# Shaping a minibinder against DinB

A tryptophan stands out on one loop of the damage-inducible protein DinB from Sphingobacteriales bacterium UPWRP_1, its broad ring flanked in the sequence by a valine and an aspartate. This protein was the target for a 65-residue minibinder.

Target sequence: MPYVMKMHFTSLYQYNHWANRQIFEAMQQTGNNLPPDITLLASHIIEAQEIWLQRIVPVSNPVSGVWDPLPLDVLMQREAENSALWLQFIADQNPDTDWYRPITYTNTQGKAFRNQLAHVMTHVVNHATYHRGQINMRLRQLGFTPTTTDFIAYARLL

Starting binder: RTIEEYRKLLEALRWMVENDGSISPEDRKELEKALRRLQRGIDKEDIKGIKKALKKIRDIQSGFI

Computed backbone of the complex, before any changes:
């Protein structure tokens, strides 16, 4: 029982990485006609994952987060690096980790917020899942082939 | 980045602001104001004004991630 939360978040973040890769593969099928709104949504997913980790493990050159469309190869590189950092953070936790400890942070306007670590980590994956749904819907609307990103589809591959 | 590339970015940002239900009404109002400034910068081919408007949009969005 001491590692139940660690095992849960490890599995959840491995899923999140797989689901992001599924989306990138679907986006590659569009070739040179990659729609800007799909790219912007994918960029937002990755930038949010980067910003949330920085709030937990501060870095010297923080990402400020933008809704600026990035080239797909840049997105794939940054997603892989960020996913590895999240999984390393989880791996570094021990049995006495307080998964409900508060994370304090400020927004760009200087307003302070306080949220539990477990809620932040759950939010990162839920937020990504929400926007992956938007990307799949847009792919269908534009006549491209969407991809599955369901957690249960991932779990069936294990 | 060219004026036409900025025009495509503006279209994408407008679509996202219109279709993202997670944006608060106050933030939506501020984003829409910044998007109008971006449009004016693009129409006047004012690169400095374009970059200023994009920075404002980025700042609003970053504060609510």
């Amino acid at each position: 029982m001491p590692y139940v939360m660690k095992m849960h978040f490890t599995s959840l973040y491995q899923y999140n990485h797989w689901a992001n890769r599924q989306i990138f593969e679907a986006m590659q099928q569009t070739g040179n006609n990659l729609p800007p709104d799909i790219t912007l949504l994918a960029s937002h997913i990755i930038e949010a994952q980067e910003i949330w980790l920085q709030r937990i493990v501060p870095v010297s050159n923080p990402v400020s987060g933008v809704w600026d469309p990035l080239p797909l190869d840049v997105l794939m590189q940054r997603e892989a690096e960020n996913s590895a950092l999240w999984l390393q953070f989880i791996a570094d936790q021990n049995p006495d980790t307080d998964w409900y400890r508060p994370i304090t942070y400020t927004n760009t306007q200087g307003k302070a917020f306080r949220n539990q670590l477990a809620h932040v980590m759950t939010h990162v994956v839920n937020h990504a899942t929400y926007h992956r749904g938007q990307i799949n819907m847009r792919l269908r609307q534009l006549g491209f082939t969407p991809t599955t990103t369901d957690f249960i589809a991932y779990a069936r591959l294990l | 980045r060219t004026i036409e590339e900025y025009r495509k970015l503006l279209e994408a940002l407008r679509w996202m602001v219109e279709n993202d239900g997670s944006i608060s009404p106050e933030d939506r109002k501020e984003l829409e104001k910044a998007l109008r400034r971006l449009q004016r910068g693009i129409d006047k081919e004012d690169i400095k004004g374009i970059k200023k408007a994009l920075k404002k949009i980025r700042d609003i969005q970053s504060g609510f991630i």

All structures and outcomes here were computed rather than measured, with each effect judged by comparing modelled interfaces. Every design was made by substituting residues in the best binder so far, called the template. The first template, the starting binder, could not be placed on DinB with confidence.

## Arginine at 61, histidine at 64

With arginine in place of Gln61 and histidine in place of Phe64, predicted affinity was maintained. The positions lay in the binder's third helix and its tail, but neither version docked reliably enough to compare contacts.

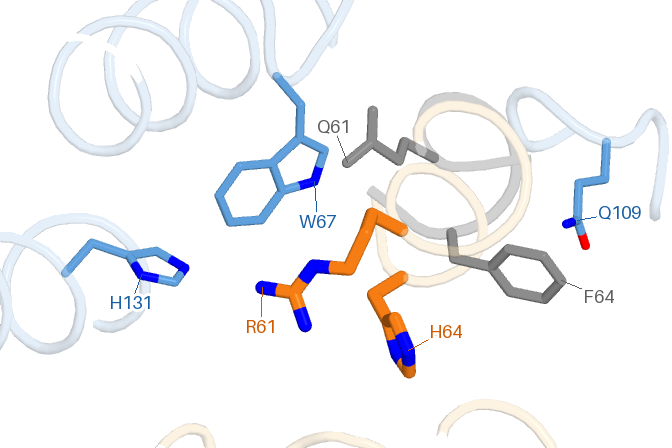
Arginine at 61 and histidine at 64 near target Trp67, Gln109 and His131, with old side chains gray, new ones orange and target residues blue. These views use one predicted model apiece and draw its polar contacts as dashes; the text follows the consensus of the predictions, so the two can differ.

## Valine at 9, tyrosine at 12

Valine in place of Leu9 and tyrosine in place of Ala12, both in the first helix, probably made a worse binder, according to the prediction. The pose remained uncertain, so contacts offered no explanation.

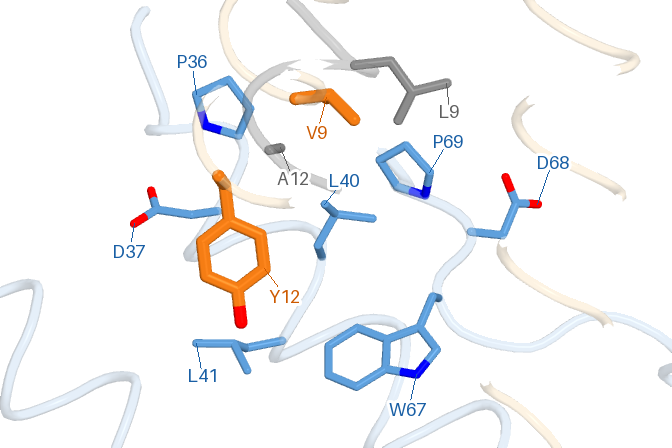
Tyrosine at 12 and valine at 9 near target Pro36, Asp37, Leu40 and Pro69.

## Tryptophan at 12

Modelled binding deteriorated with tryptophan in place of Ala12. The large ring may have needed more room than this position allowed, though no dependable pose confirmed that.

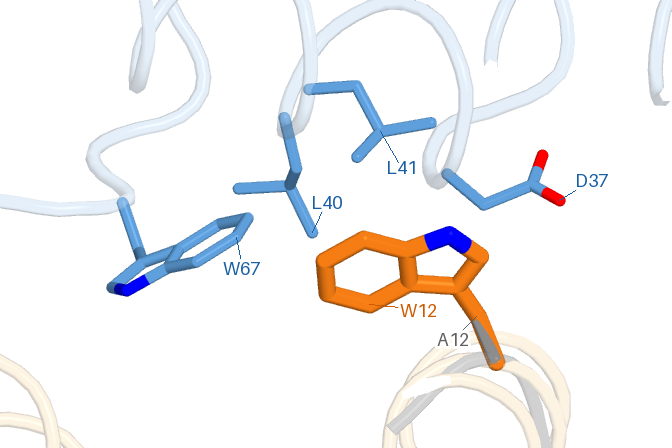
Tryptophan at 12 near target Asp37, Leu40 and Trp67, with the old binder overlaid on the new pose.

## Leucine at 12

With leucine in place of Ala12, predicted affinity decreased. Docking was again unresolved, but a loss with a nonaromatic side chain suggested that bulk itself was the problem.

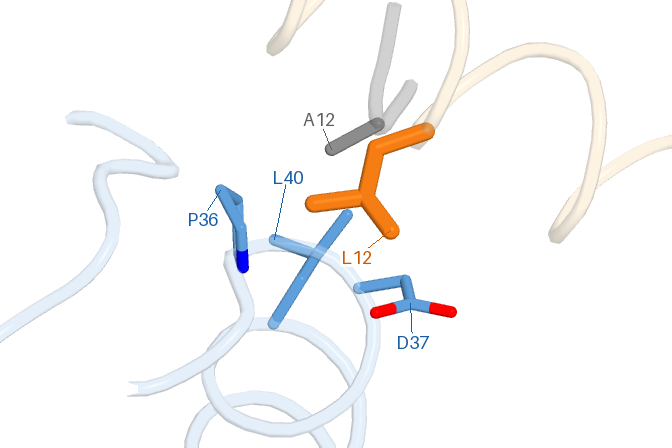
Leucine at 12 near target Pro36, Asp37 and Leu40.

## Lysine at 13, threonine at 65

Lysine in place of Leu13 and threonine in place of Ile65 were computed to be a probably neutral change. They made the first helix and the tail more polar, and the binder still had no settled position.

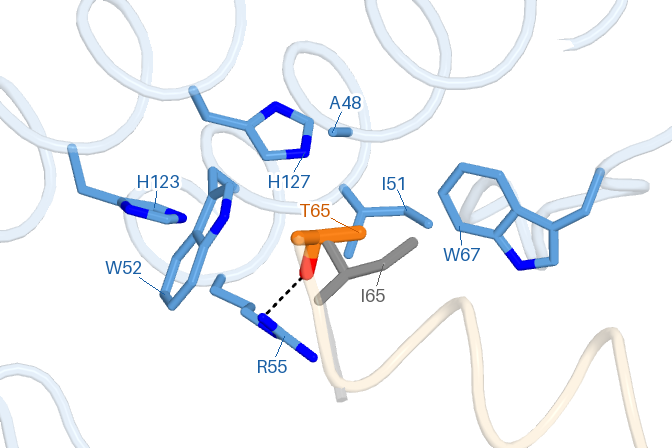
Threonine at 65 near target Ala48, Ile51 and His127.

## Tyrosine at 1, glycine at 62, phenylalanine at 65

With tyrosine in place of Arg1, glycine in place of Ser62 and phenylalanine in place of Ile65, modelled binding remained comparable. Altering both chain ends and the third helix produced no trustworthy pose, and the starting binder stayed the template.

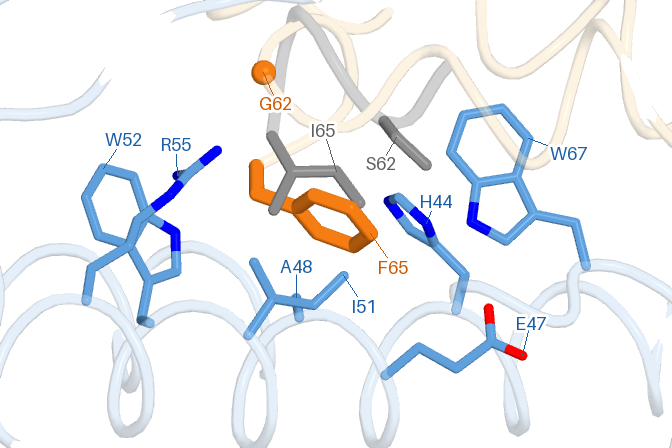
Phenylalanine at 65 and glycine at 62 near target His44, Ile51 and Trp67.

## Leucine at 61

With leucine in place of Gln61, predicted affinity increased greatly. The binder now had a defined pose, with Leu61 lying against target Trp67 and hydrogen bonding to it through the backbone. Trading a polar amide for a branched hydrocarbon plausibly gave the tryptophan's ring a better partner. This design became the template.

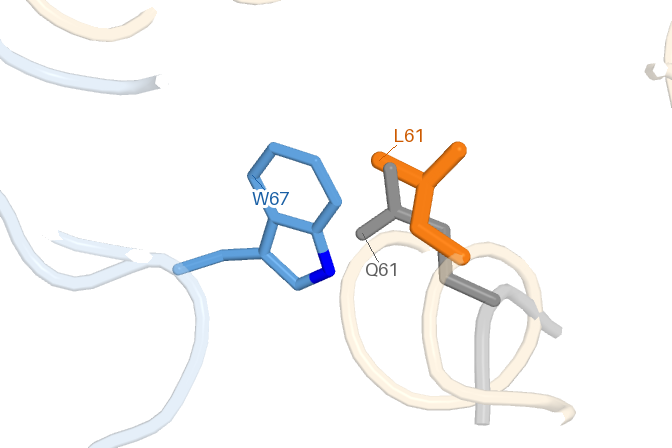
Leucine at 61 beside target Trp67, with the old binder overlaid on the new pose.

## Asparagine at 8, lysine at 13, leucine at 60

Asparagine in place of Lys8, lysine in place of Leu13 and leucine in place of Ile60 probably made a far worse binder, as modelled. The pose shifted, moving position 8 from target Pro36 to Asp37, while position 60 lost its faint contact with Gln109. Lys13 still met target Leu40 and hydrogen bonded to the Trp67 backbone, but binder Ala12 left Leu40 and binder Arg1 lost its salt bridge to Asp68. A charge beside the nonpolar Leu40 may have contributed.

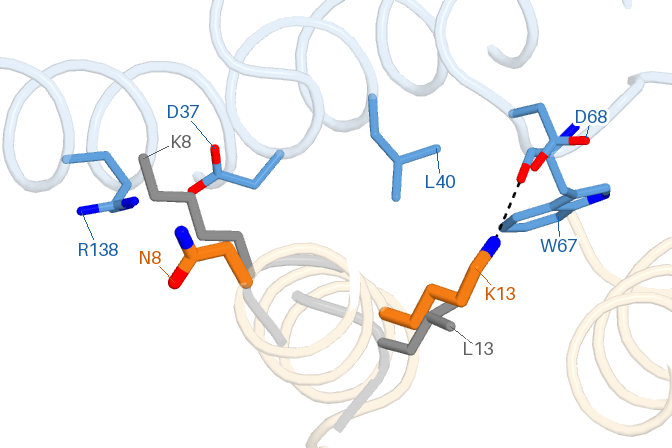
Lysine at 13 and asparagine at 8 near target Asp37, Leu40 and Trp67, with the old binder overlaid.

## Methionine at 20, lysine at 61

With methionine in place of Asp20 and lysine in place of Leu61, predicted binding deteriorated sharply. Asp20, in a binder loop, had hydrogen bonded to target Tyr130 and Gln134. Methionine gave up those bonds and rested on His44 in a shifted pose. Lys61 still touched target Trp67 and gained a salt bridge to Glu47, but lost the backbone hydrogen bond. Either substitution could have done the damage.

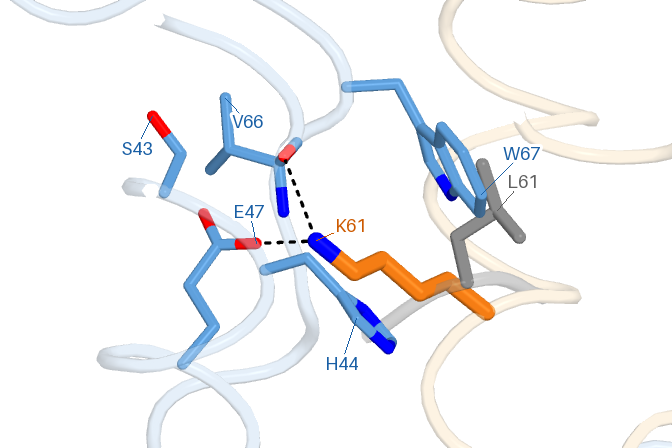
Lysine at 61 near target His44, Glu47 and Trp67, with the old binder overlaid.

## Valine at 12, methionine at 61

Valine in place of Ala12 and methionine in place of Leu61 gave what was, by prediction, probably a much worse binder. The defined pose vanished. Ala12 had nestled against target Pro36, Asp37 and Leu40, and a tight fit there would agree with the earlier losses from larger residues. Methionine's share could not be separated.

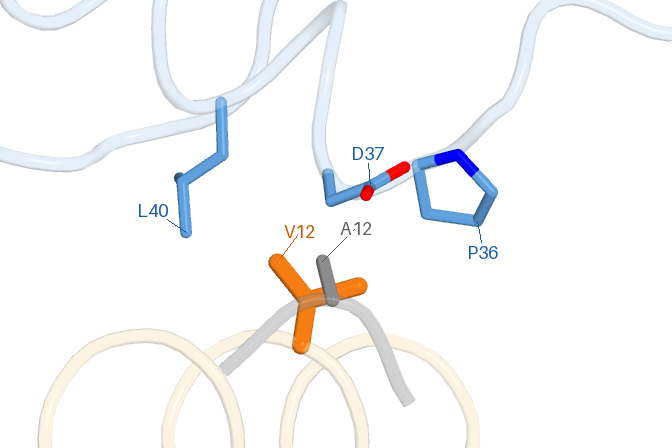
Valine at 12 near target Pro36, Asp37 and Leu40.

## Methionine at 13, threonine at 15

With methionine in place of Leu13 and threonine in place of Trp15, computed affinity increased greatly. Leu13 had leaned on target Leu40, whereas Met13 only grazed Leu40 and Trp67. Trp15 had contacted target Asp37, Met137 and Arg138 and hydrogen bonded to Gln141, while Thr15 kept just Asp37. These sparser contacts did not explain the gain, although shedding a bulky ring might have helped the first helix settle. Both substitutions entered the template.

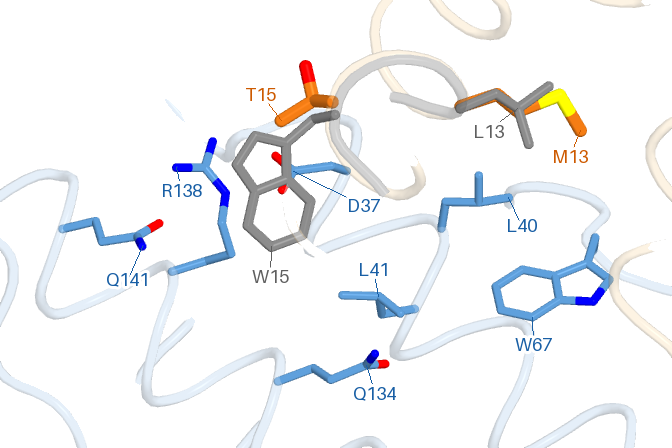
Threonine at 15 and methionine at 13 near target Asp37, Leu40, Arg138 and Gln141.

## Valine at 16, lysine at 58, leucine at 64

With valine in place of Met16, lysine in place of Arg58 and leucine in place of Phe64, modelled binding improved. Val16 kept methionine's contacts with target Leu41 and Trp67 and added Asp37, perhaps a snugger fit. Lys58 retained the salt bridge to target Asp68 but lost arginine's hydrogen bonds to the Val66 and Trp67 backbone. Position 64 kept its backbone bond to target His123. No substitution could be credited alone, and all three were carried forward.

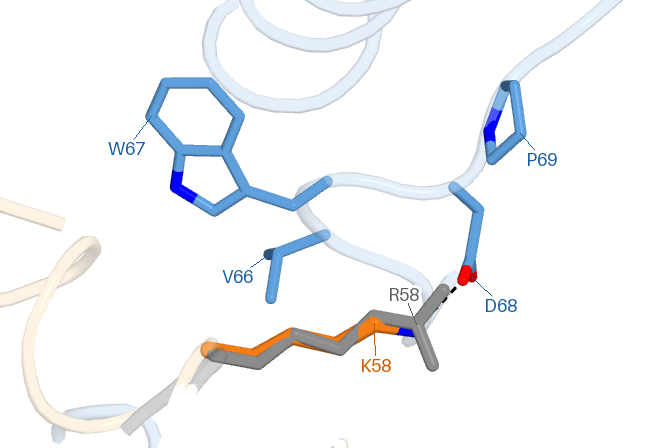
Lysine at 58 near target Val66, Trp67 and Asp68.

## Tyrosine at 59

With tyrosine in place of Asp59, predicted affinity was maintained. Both residues sat against target Gln109 and hydrogen bonded to it through their backbone, which may explain why such different side chains served equally. New backbone bonds formed to target Asn107 and Thr108, some packing was lost elsewhere, and the template stayed unchanged.

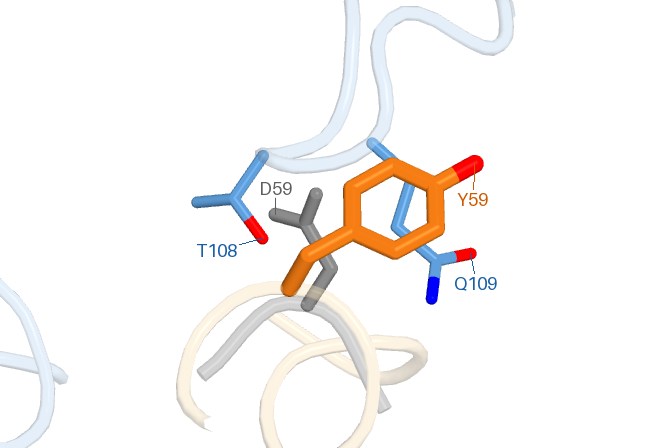
Tyrosine at 59 near target Thr108 and Gln109.

## Proline at 11, leucine at 13, threonine at 22

Proline in place of Glu11, leucine in place of Met13 and threonine in place of Ser22 probably made a worse binder in the model. Thr22 preserved serine's hydrogen bond to target Tyr130, and Leu13 lay against Leu40. However, position 11 stopped brushing target Pro36, and binder Ala12 lost Asp37 and Leu40. Proline cannot donate a helical backbone hydrogen bond, so distortion of the first helix was a plausible cause.

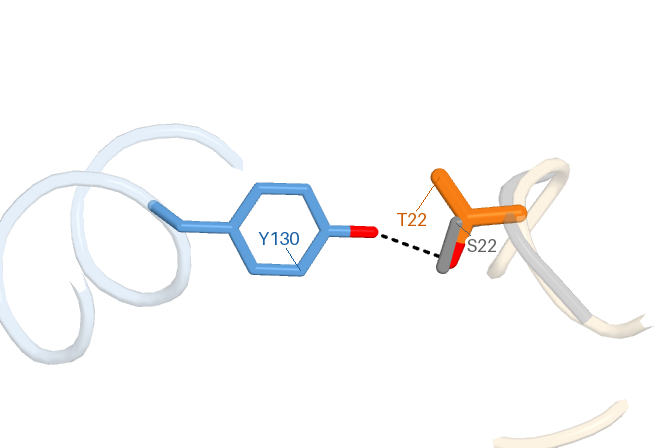
Threonine at 22 beside target Tyr130.

## Arginine at 58

With arginine in place of Lys58, predicted binding remained comparable. Arginine restored the hydrogen bonds to the backbone of target Val66 and Trp67, yet the packing and Asp68 salt bridge common to both residues appeared sufficient. This reversal suggested that the earlier three-residue gain owed more to position 16 or 64. Lysine stayed in the template.

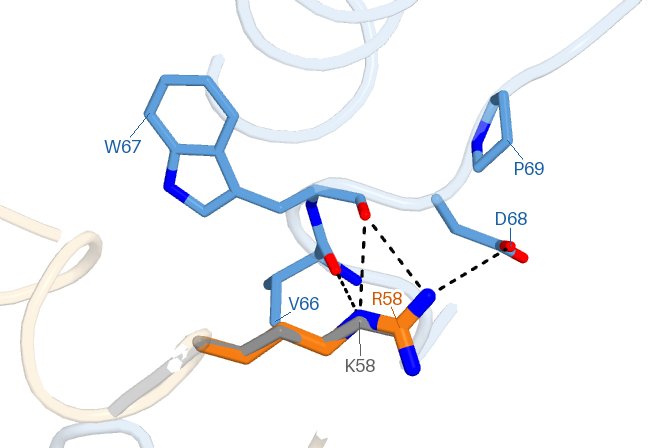
Arginine at 58 near target Val66, Trp67 and Asp68.

## Lysine at 61 and 65, phenylalanine at 64

With lysine in place of Leu61, phenylalanine in place of Leu64 and lysine in place of Ile65, computed affinity decreased steeply. The binder adopted a different pose. Ile65 had been tucked among target His44, Ala48, Ile51 and His127, but Lys65 merely skimmed Thr108. Positions 61 and 64 lost their backbone bonds, though Lys61 paired with target Glu47. The likely cost was putting charges where nonpolar side chains had fitted.

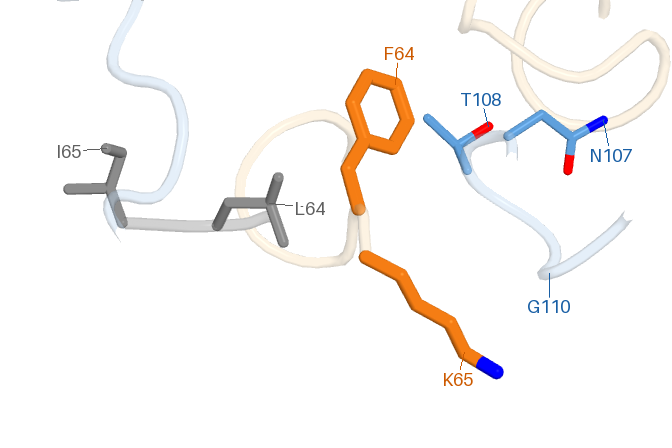
Lysine at 65 and phenylalanine at 64 near target Asn107, Thr108 and Gly110, with the old binder overlaid.

## Methionine at 64

Methionine in place of Leu64 was probably a neutral change, by prediction, and was not kept. Both residues hydrogen bonded to target His123 through their backbone, apparently leaving the side chain little to do.

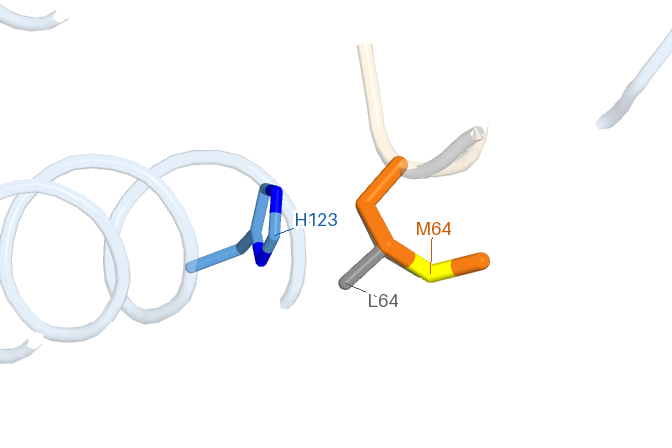
Methionine at 64 beside target His123.

## Arginine at 13 and 58, phenylalanine at 61

With arginine in place of both Met13 and Lys58, and phenylalanine in place of Leu61, modelled binding deteriorated severely. Arg13 formed a salt bridge to target Asp68, while position 58 lost its own. Phe61 touched target Trp67 without the backbone bond, binder Leu9 left Leu40, and binder Asp20 lost its bond to Gln134. Since Arg58 alone had been neutral, suspicion fell on positions 13 and 61.

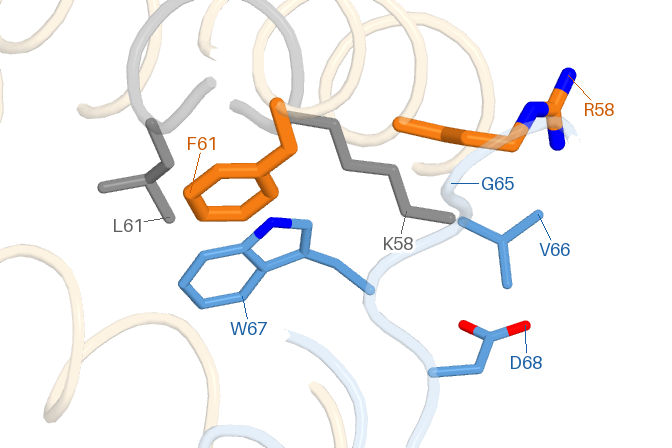
Arginine at 58 and phenylalanine at 61 near target Val66, Trp67 and Asp68.

## What DinB wants from a binder

The best design carried Met13, Thr15, Val16, Lys58, Leu61 and Leu64. It had a confidently modelled interface and was predicted to bind far better than the start.

Final binder: RTIEEYRKLLEAMRTVVENDGSISPEDRKELEKALRRLQRGIDKEDIKGIKKALKKIKDILSGLI

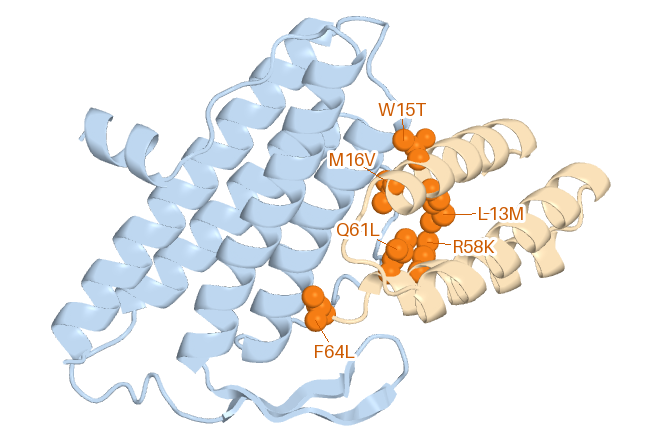
The final complex, with the target pale blue, the binder pale orange and side chains that differ from the start as orange spheres.

The predictions favored leucine at binder position 61 against target Trp67, the only substitution to bring a large gain by itself. Nearby, either lysine or arginine at 58 suited target Asp68. In the tail, Ile65 filled the patch around target Ala48 and Ile51, while positions 59 and 64, which hydrogen bonded through their backbones, tolerated other side chains.

On the first helix, the favored arrangement was compact: alanine at 12 against target Pro36, Asp37 and Leu40, with nonpolar Leu9 and Val16 on either side, and Met13 and Thr15 as a pair. The following loop supplied polar partners, Asp20 for target Tyr130 and Gln134, and Ser22 for Tyr130.

The predictions disfavored enlarging position 12. Once the binder had a pose, they also went against designs with a positive charge at 13, 61 or 65, methionine or phenylalanine at 61, methionine at 20 or proline at 11, although each of those came with other substitutions.